The target was a tail assembly protein from a Phobosvirus, possibly one domain of it; such proteins help build the tails of phages. The binder was an antibody Fv, a heavy-chain and a light-chain variable domain, with each chain numbered sequentially from its first residue. All structures here are computed models, and every binding outcome was estimated from predicted interfaces; nothing has been measured at the bench.

Target sequence: MTDNLEGVKVTVSDARAAGFCAAGMVKYLKDRGLSYRTLRDEGFDAAHLASFGDANFDKAVEVAVARTTAAQGADQ

Starting design: VH: QVQLQQSGPELVRPGVSVKISCKGSGYTLTNDNIHWVKQSHAESLEWIGVIYPGDGDTNYNQKFKDKATMTVDISSSTAYLELARLTSEDSAIYYCARTEPYKPIFDYWGQGTLVTVSS VL: DIVMTQTPKFLLVSAGDKVTITCKASQSVNKALTWYQQKPGQSPKLLIYYVSTRHTGVPDRFTGSGYGTDFTFTISTVQAEDLAVYFCQQIFSATRTFGGGTKVEIK

The predicted pose of the binder on its target:
Amino acid sequence: MTDNLEGVKVTVSDARAAGFCAAGMVKYLKDRGLSYRTLRDEGFDAAHLASFGDANFDKAVEVAVARTTAAQGADQ
Amino acid sequence: QVQLQQSGPELVRPGVSVKISCKGSGYTLTNDNIHWVKQSHAESLEWIGVIYPGDGDTNYNQKFKDKATMTVDISSSTAYLELARLTSEDSAIYYCARTEPYKPIFDYWGQGTLVTVSS
Amino acid sequence: DIVMTQTPKFLLVSAGDKVTITCKASQSVNKALTWYQQKPGQSPKLLIYYVSTRHTGVPDRFTGSGYGTDFTFTISTVQAEDLAVYFCQQIFSATRTFGGGTKVEIK
């Protein structure tokens, strides 16, 4: 689990890059009472997905953190 | 300011149905999730379910699946809870609550609607 | 369903006292745990989410800790305005469940 999750959102693209298919993510989200439509259209707070301690969500969180960090570095 | 305004109190006889409204203002309802919570006593909160206004999908607490029906009217930013075949066990305060799209925590609550079922 | 067992049911304390409330889950909810305050005649109000993150505007005297199945909510120096029922809630599973509540009264 990454240390700095403030302002990081996990998107469907992050989940795909972490190696998960859409069908698998729909199931994992539904089990937690989360909507796939929200993942597709808005994303979820990385801190919330990390709160479950789920290895699958944690992989997607890591991808999102890496993406966000790279984008911040590119802006400099 | 985000506000959830619920319809007024209901005093009804057993066997009747009631429909409670929850009107949102200060935001667009499209991605927010609307939850319903029953409070029978000061120390008894029960989650009834959630409706996803964007596609109308629902998820019910199994306990309430045959009692409650949740709907939404996007054009009026109003969510509804219908309670069927009321009994004295249904007497309670019913709350609507909103979760933000990306933070599914109950950060905004309606004022509550008191339903009283006379025996 | 995940059962949330909250203790104690009732506390009578003096202003300035420390209040400690425990919430136990029947299975692990990791960090997916939320605390609410409900003052008399009011709707519940979000205080703390993800175990320990204070919601905007919540005073520092309210804190939370824990992990997995065992969670603690603390008011470090209780004030008269803190008279309320406090609830934990797990947001780990689709079917949300609440603790049975703790009524805090101030002498």
């Amino acid at each position: 689990m990454t240390d700095n999750l403030e302002g990081v959102k996990v998107t469907v693209s992050d989940a795909r890059a972490a190696g998960f298919c859409a069908a698998g993510m729909v199931k994992y989200l539904k089990d937690r009472g989360l909507s796939y439509r929200t993942l597709r259209d808005e994303g979820f707070d990385a801190a919330h997905l990390a709160s479950f301690g789920d290895a699958n969500f944690d992989k997607a969180v890591e991808v999102a953190v890496a993406r966000t960090t790279a984008a911040q570095g590119a802006d400099q | 300011q985000v506000q959830l305004q619920q319809s007024g109190p209901e005093l009804v006889r057993p066997g009747v149905s009631v429909k409670i409204s929850c009107k949102g203002s200060g935001y667009t309802l499209t991605n927010d999730n609307i939850h319903w919570v029953k409070q029978s006593h000061a120390e008894s909160l029960e989650w009834i379910g959630v409706i996803y206004p964007g596609d109308g999908d629902t998820n019910y607490n199994q306990k309430f699946k045959d009692k409650a029906t949740m709907t939404v009217d996007i054009s009026s930013s109003t969510a509804y809870l219908e309670l069927a075949r009321l009994t004295s066990e249904d007497s309670a305060i019913y709350y609507c609550a909103r979760t933000e799209p990306y933070k599914p925590i109950f950060d905004y609550w309606g004022q509550g609607t008191l339903v009283t079922v006379s025996s | 369903d995940i059962v949330m067992t909250q203790t104690p049911k009732f506390l009578l304390v003096s202003a300035g006292d420390k209040v400690t409330i425990t919430c136990k889950a029947s299975q692990s909810v990791n960090k997916a745990l939320t605390w609410y305050q409900q003052k008399p005649g009011q709707s519940p109000k979000l205080l703390i989410y993800y175990v320990s993150t204070r919601h905007t505007g919540v005073p520092d005297r309210f804190t939370g800790s824990g992990y997995g199945t065992d969670f603690t909510f603390t008011i470090s120096t209780v004030q008269a305005e803190d008279l309320a029922v406090y609830f934990c809630q797990q947001i780990f599973s689709a079917t949300r469940t609440f603790g049975g509540g703790t009524k805090v009264e101030i002498k």

In the starting model, the heavy chain covered one side of the site. Heavy-chain Y52 reached target G33 and S35, while the third heavy-chain loop, from P101 to P104, lay over target K9, L34, E42, F44, D45 and H48. The light chain covered the other side: N30, K31 and A32 sat by target S51 and F52, Y50 by A47 and H48, and the third loop (I91, F92, A94, R96) by D31, R32, H48 and F52. The site thus mixed basic residues (K9, R32), acidic ones (D31, E42, D45) and exposed aromatics (F44, F52). Each candidate below was built on the running best at that point, and its mutations were kept only if it became the new running best.

The first candidate carried light-chain F92E. F92 had rested its ring against target R32 and F52. The calculation strongly disfavored the change, and the starting design remained the running best. The model gave no trustworthy placement for E92, so its contacts cannot be read. Glutamate could in principle attract R32, but it has no aromatic face to offer F52, which is the likelier reason for the loss.

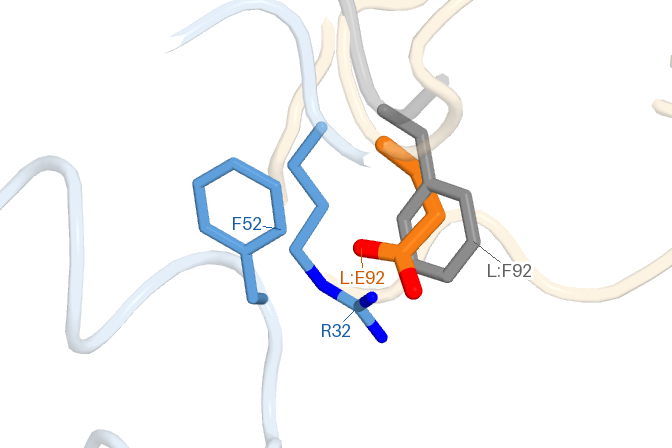
Light-chain F92E, with the old side chain in gray, the new one in orange and target residues R32 and F52 in blue. Throughout, dashed lines are the polar contacts of just the one model drawn; the description keeps to bonds found in a majority of the models.

Heavy-chain K103R came next. K103 lay along target D45. The modelled interaction was essentially unchanged, so the mutation was not carried forward. R103 sat against D45 just as the lysine had, probably because both side chains are long and positively charged beside an acidic residue.

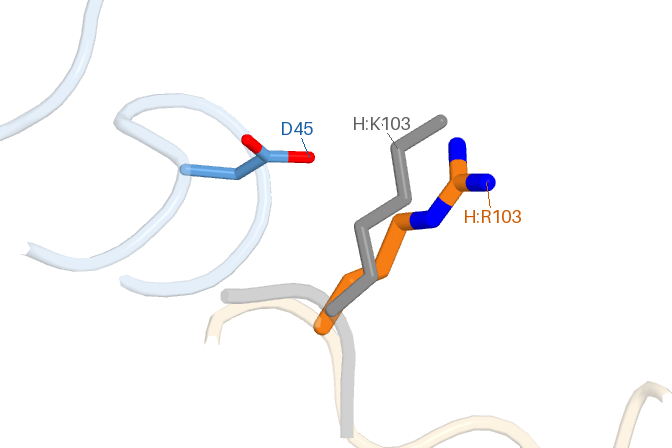
Heavy-chain K103R beside target D45.

Another candidate paired light-chain F92S with S93A. F92 made the R32 and F52 contacts already described, and S93 only grazed target D31 and R32. The pair was far inferior by the score, and the running best stood. Neither new residue had a reliable pose. Serine is small and lacks a ring, which may account for much of the drop, though the pair does not separate the two effects.

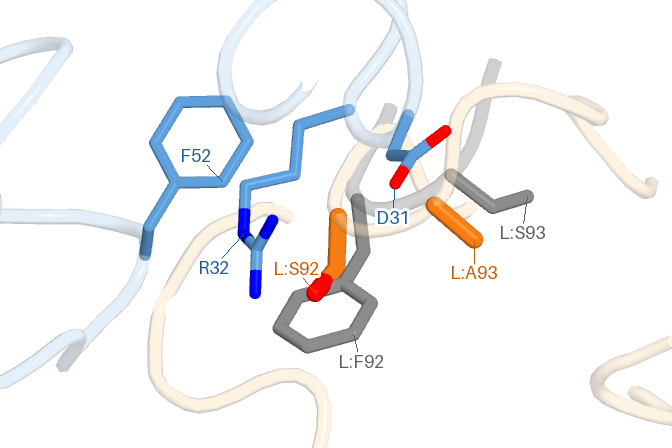
Light-chain F92S and S93A near target D31, R32 and F52.

Light-chain Y50W and R96E were then combined. Y50 lay against target A47 and H48 and hydrogen-bonded to H48; the side chain of R96 hydrogen-bonded to the backbone of target R32. In silico, this candidate underperformed the running best by a wide margin and was dropped. The interface could not be modelled with confidence. R96E puts a negative charge where a positive one had been, a plausible cause, but the contribution of Y50W remains unknown.

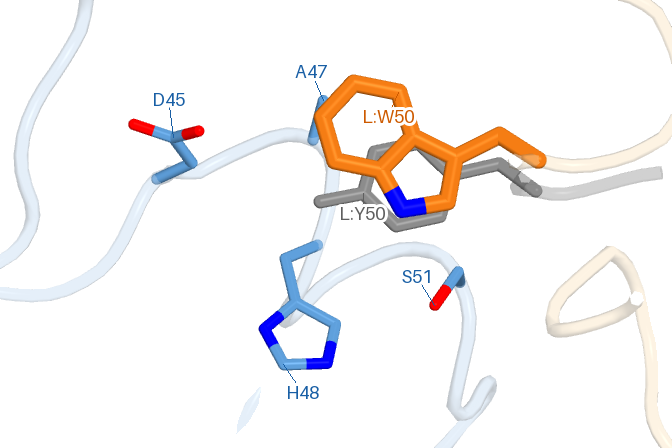
Light-chain Y50W near target D45, A47, H48 and S51.

Light-chain A94Y changed a small residue whose backbone paired with that of target D31. The modelled interaction became weaker, and A94 was retained. No dependable contacts could be assigned to Y94. Tyrosine is much bulkier than alanine, and there may be too little room for it where the loop runs so close to the target.

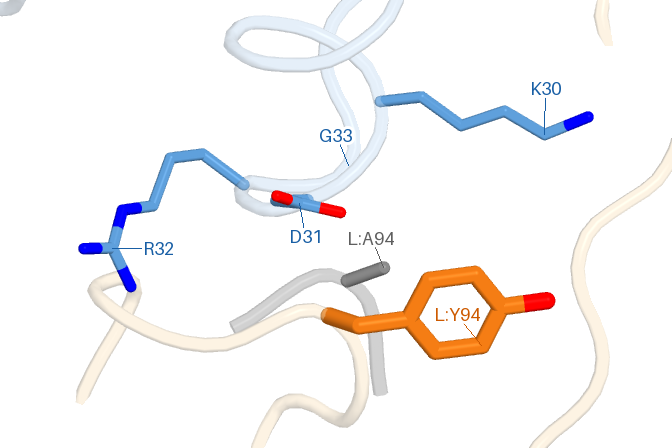
Light-chain A94Y near target K30, D31, R32 and G33.

At light-chain position 50, Y50N replaced the tyrosine that touched A47 and H48 and hydrogen-bonded to H48. By the score, the candidate was level with the running best, which stayed in place. N50 kept the hydrogen bond to H48 but not the broader contact, and the backbone of F92 gained a hydrogen bond to R32. A polar group able to reach H48 may be enough here to offset the lost ring.

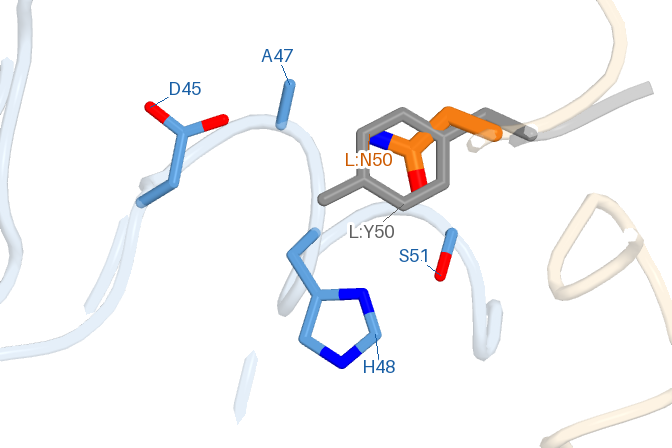
Light-chain Y50N near target D45, A47, H48 and S51.

Light-chain F92Q again altered the residue lying on R32 and F52. It was disfavored by the calculation, and F92 stayed. Q92 had no well-defined position in the model. Glutamine is polar but uncharged, so its result suggests that the missing aromatic ring, and not only the negative charge of glutamate, matters beside F52.

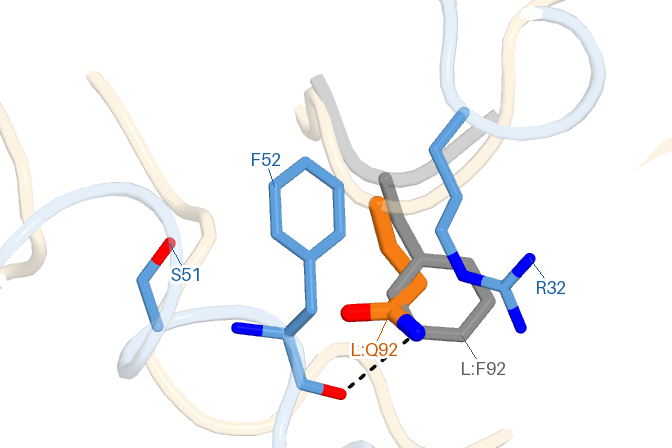
Light-chain F92Q near target R32, S51 and F52.

Light-chain K31E reversed the charge of a residue that touched target S51 and paired with it backbone to backbone. The modelled interaction weakened greatly, and K31 was kept. The contacts of E31 could not be resolved. Charge reversal is the obvious chemical difference, but the listed contacts show no target partner for the lysine's charge, so they do not fully explain the size of the loss.

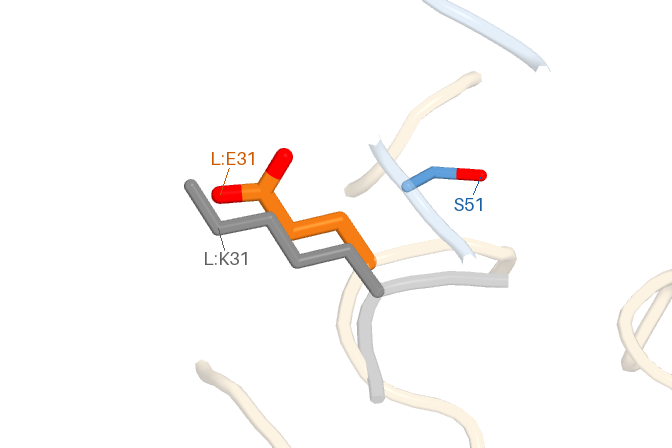
Light-chain K31E beside target S51.

Light-chain Y50A and I91L were made together. Y50 contacted A47 and H48, with its hydrogen bond to H48, and I91 also rested on H48. The pair was inferior by the score and was not adopted. No firm pose emerged for either residue. Alanine cannot supply a side-chain hydrogen bond to H48, which may have hurt, although I91L could also have contributed.

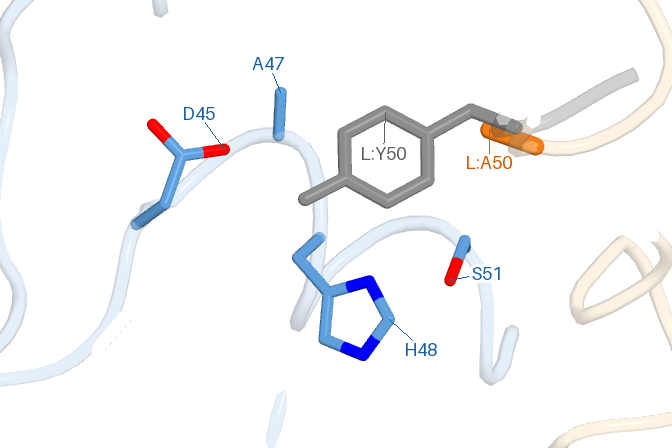
Light-chain Y50A near target D45, A47, H48 and S51.

The next pair was heavy-chain Y102F with light-chain R96Y. Y102 covered target K9 and F44 and paired through its backbone with D45; R96 held the backbone of R32. The calculation disfavored the pair heavily, leaving the running best as it was. The model was too uncertain to show where F102 and Y96 went. Phenylalanine keeps the ring and loses only a hydroxyl, for which no contact was listed, so the loss of arginine at 96 is a reasonable suspect, but not an isolated one.

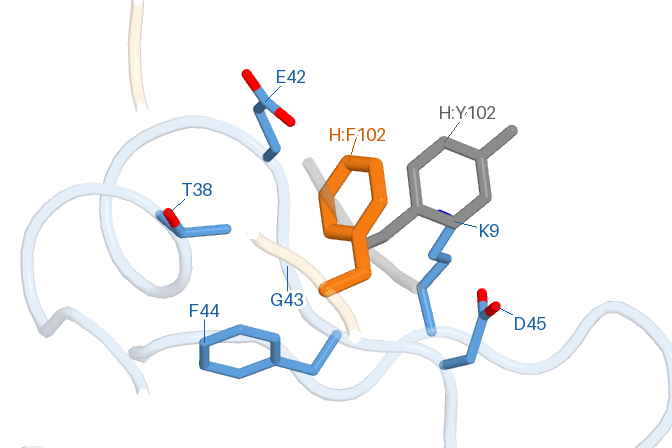
Heavy-chain Y102F near target K9, T38, E42, G43, F44 and D45.

Light-chain F92W returned to the residue against R32 and F52. It outperformed the running best in silico and replaced it, so W92 was carried forward. W92 still lay on R32 and F52, its side chain now hydrogen-bonded to the backbone of F52, and its own backbone hydrogen-bonded to R32. Tryptophan probably suits the spot because it has a larger aromatic surface and a polar N–H as well.

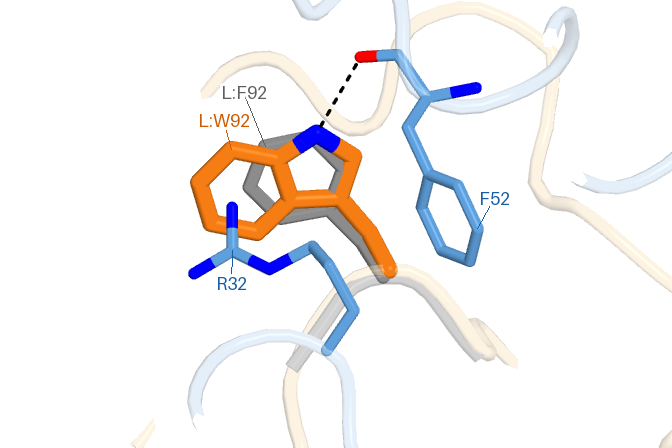
Light-chain F92W beside target R32 and F52.

With W92 in place, heavy-chain Y102R was joined to light-chain R96Y. Y102 now touched K9, F44 and D45 and kept its backbone pairing with D45, while R96 still bonded to the backbone of R32. The candidate was inferior to the running best by the score and was set aside. Neither replacement could be placed reliably. Arginine gives up the ring beside F44 and adds positive charge near K9, but R96Y was present too, so the fault cannot be assigned.

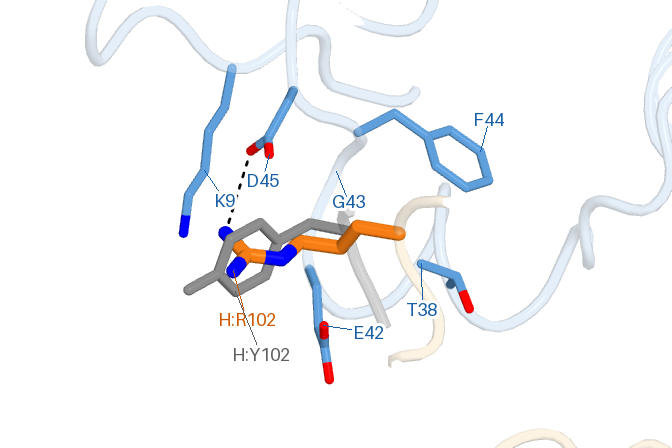
Heavy-chain Y102R near target K9, T38, E42, G43, F44 and D45.

Heavy-chain Y102W and light-chain N30G followed as a pair. Y102 had the contacts just given, and N30 sat against target S51, F52 and G53. The modelled interaction got stronger, and both mutations entered the running best. W102 covered K9, E42 and F44 and kept the backbone pairing with D45, while G30 merely skimmed S51 and F52. The side-chain hydrogen bonds from heavy-chain Y52 to the G33 backbone and from light-chain R96 to the R32 backbone disappeared. The larger ring of W102 may have compensated, though the effect of N30G was not separated.

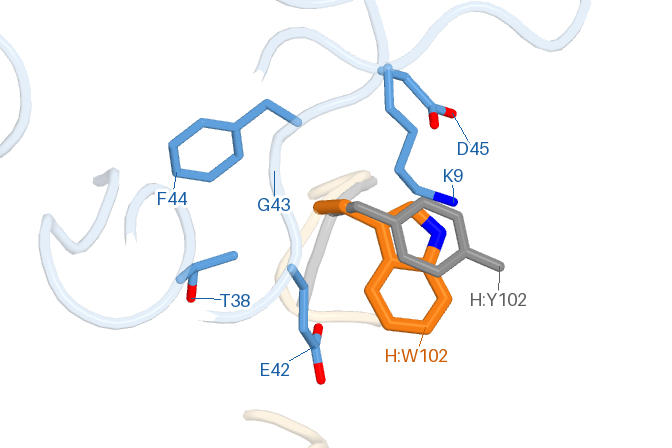
Heavy-chain Y102W near target K9, T38, E42, G43, F44 and D45.

Light-chain R96L was tried on this new background, where R96 made only slight contact with R32 and G33. The calculation disfavored it, and R96 stayed. L96 had no lasting contact with the target. W102 touched D45 but lost its backbone pairing there, K103 moved onto H48, and A94 lost its pairing with D31. Leucine has neither the charge nor the hydrogen-bonding ability of arginine, which may leave this edge of the interface less well anchored.

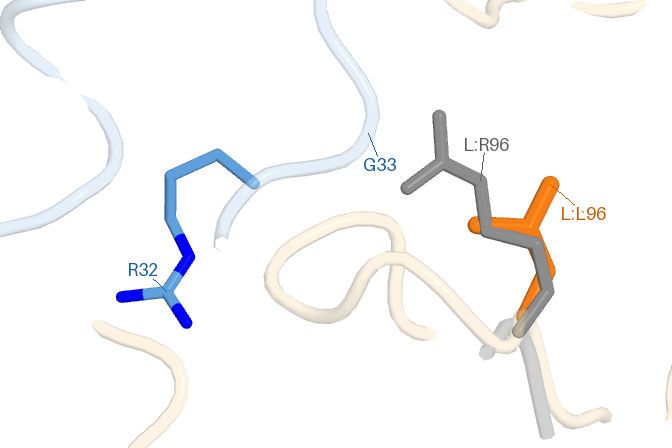
Light-chain R96L near target R32 and G33.

Heavy-chain K103N again changed the residue alongside D45. The predicted strength was about the same, and K103 was retained. N103 hydrogen-bonded to D45, while light-chain I91 lost its contact with H48. Asparagine is shorter and uncharged but still polar, which may be why it could stand in for lysine.

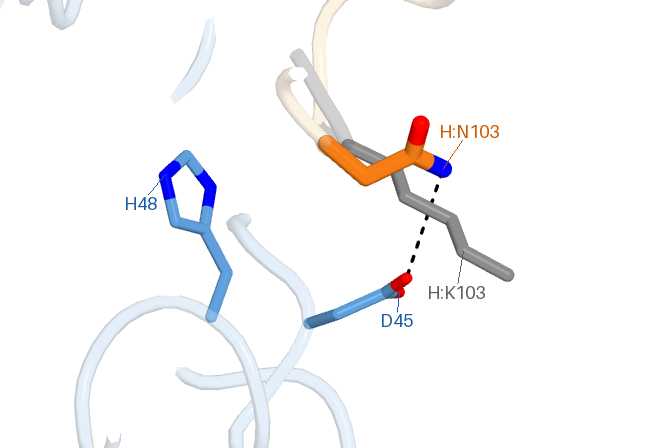
Heavy-chain K103N near target D45 and H48.

Light-chain I91N replaced the isoleucine resting on H48. The score barely moved, so the running best was left alone. N91 only brushed R32 and F52, but the backbone of heavy-chain W102 and the side chain of light-chain Y50 gained hydrogen bonds to H48, the latter to its backbone. These gains may have balanced the lost greasy contact.

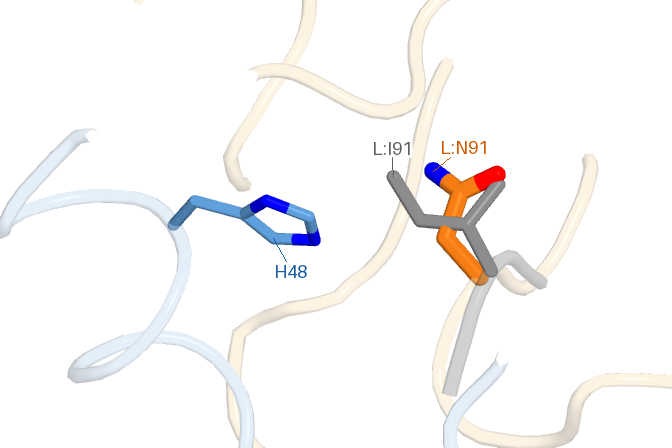
Light-chain I91N near target H48.

Heavy-chain P101G changed a proline that by this stage lay against target T38. The candidate was far superior by the score and became the running best, carrying G101 forward. G101 itself scarcely met T38 and F44. Around it, W102 gained contact with D45, K103 formed a salt bridge with D45, and Y50 hydrogen-bonded to D45, while I91 let go of H48. Glycine is smaller and more flexible than proline, which may have let the loop settle closer to D45.

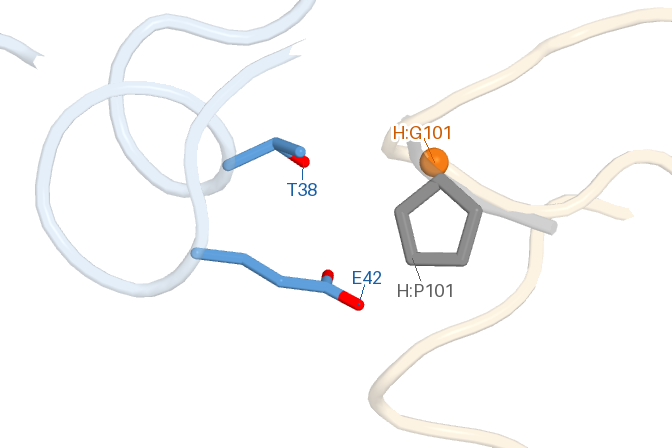
Heavy-chain P101G near target T38 and E42.

Light-chain W92P replaced the tryptophan that lay on R32 and F52 and hydrogen-bonded to the F52 backbone. This candidate fell far behind the running best in silico, and W92 was kept. P92 had no credible pose. Proline has no aromatic ring and no side-chain hydrogen-bonding group, so it could replace neither contact.

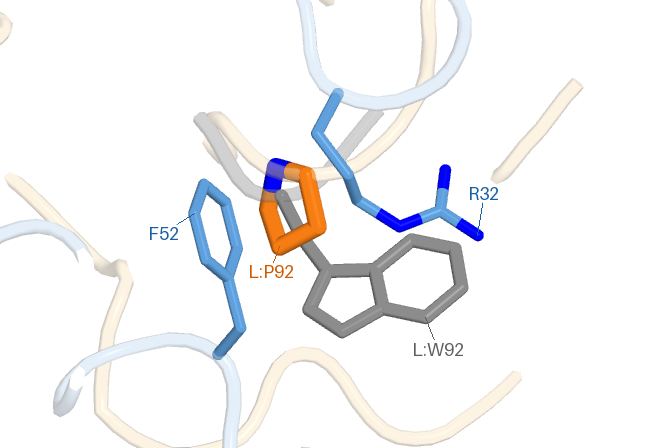
Light-chain W92P, laid onto the earlier design's pose, near target R32 and F52.

The overall best was therefore the candidate with heavy-chain Y102W and P101G and light-chain F92W and N30G, predicted to bind far more strongly than the starting design.

Best design: VH: QVQLQQSGPELVRPGVSVKISCKGSGYTLTNDNIHWVKQSHAESLEWIGVIYPGDGDTNYNQKFKDKATMTVDISSSTAYLELARLTSEDSAIYYCARTEGWKPIFDYWGQGTLVTVSS VL: DIVMTQTPKFLLVSAGDKVTITCKASQSVGKALTWYQQKPGQSPKLLIYYVSTRHTGVPDRFTGSGYGTDFTFTISTVQAEDLAVYFCQQIWSATRTFGGGTKVEIK

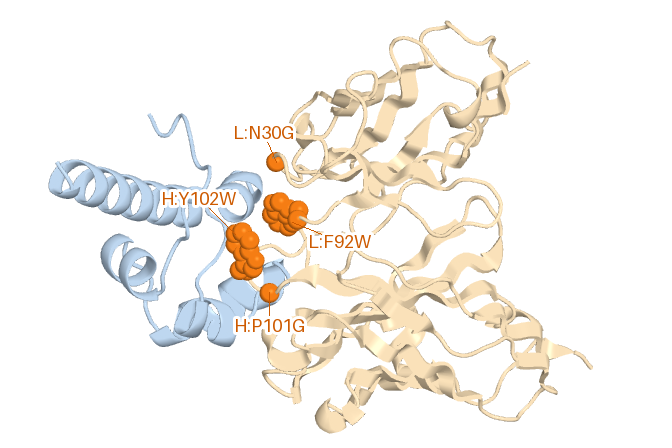
The whole complex, with the target in pale blue, the binder in pale orange and the side chains that differ from the start as orange spheres.

For this target, the predictions favor a broad aromatic residue at light-chain 92, over R32 and F52. Tryptophan did better than phenylalanine, while glutamate, glutamine and proline all did worse, as did serine alongside S93A. At heavy-chain 102, tryptophan over K9, F44 and D45 belongs to the best design, but every change there came with a light-chain mutation, so its own share is unproven. Glycine at heavy-chain 101 was favored strongly and on its own.

Next to D45, heavy-chain 103 tolerated lysine, arginine or asparagine, so a polar side chain seems sufficient. Light-chain 50 appears to need a group that can hydrogen-bond to H48: asparagine matched tyrosine, and alanine failed, though only together with I91L. Position 91 accepted asparagine. Light-chain 94 is better kept small, and light-chain 31 should not become acidic. Arginine is the safer choice at light-chain 96, since leucine alone weakened the prediction and glutamate and tyrosine appeared only in losing pairs. In the final model, heavy-chain D57 also formed a salt bridge with K30, and D55 lay against R37; neither was varied, but acidic residues look well matched to that basic edge.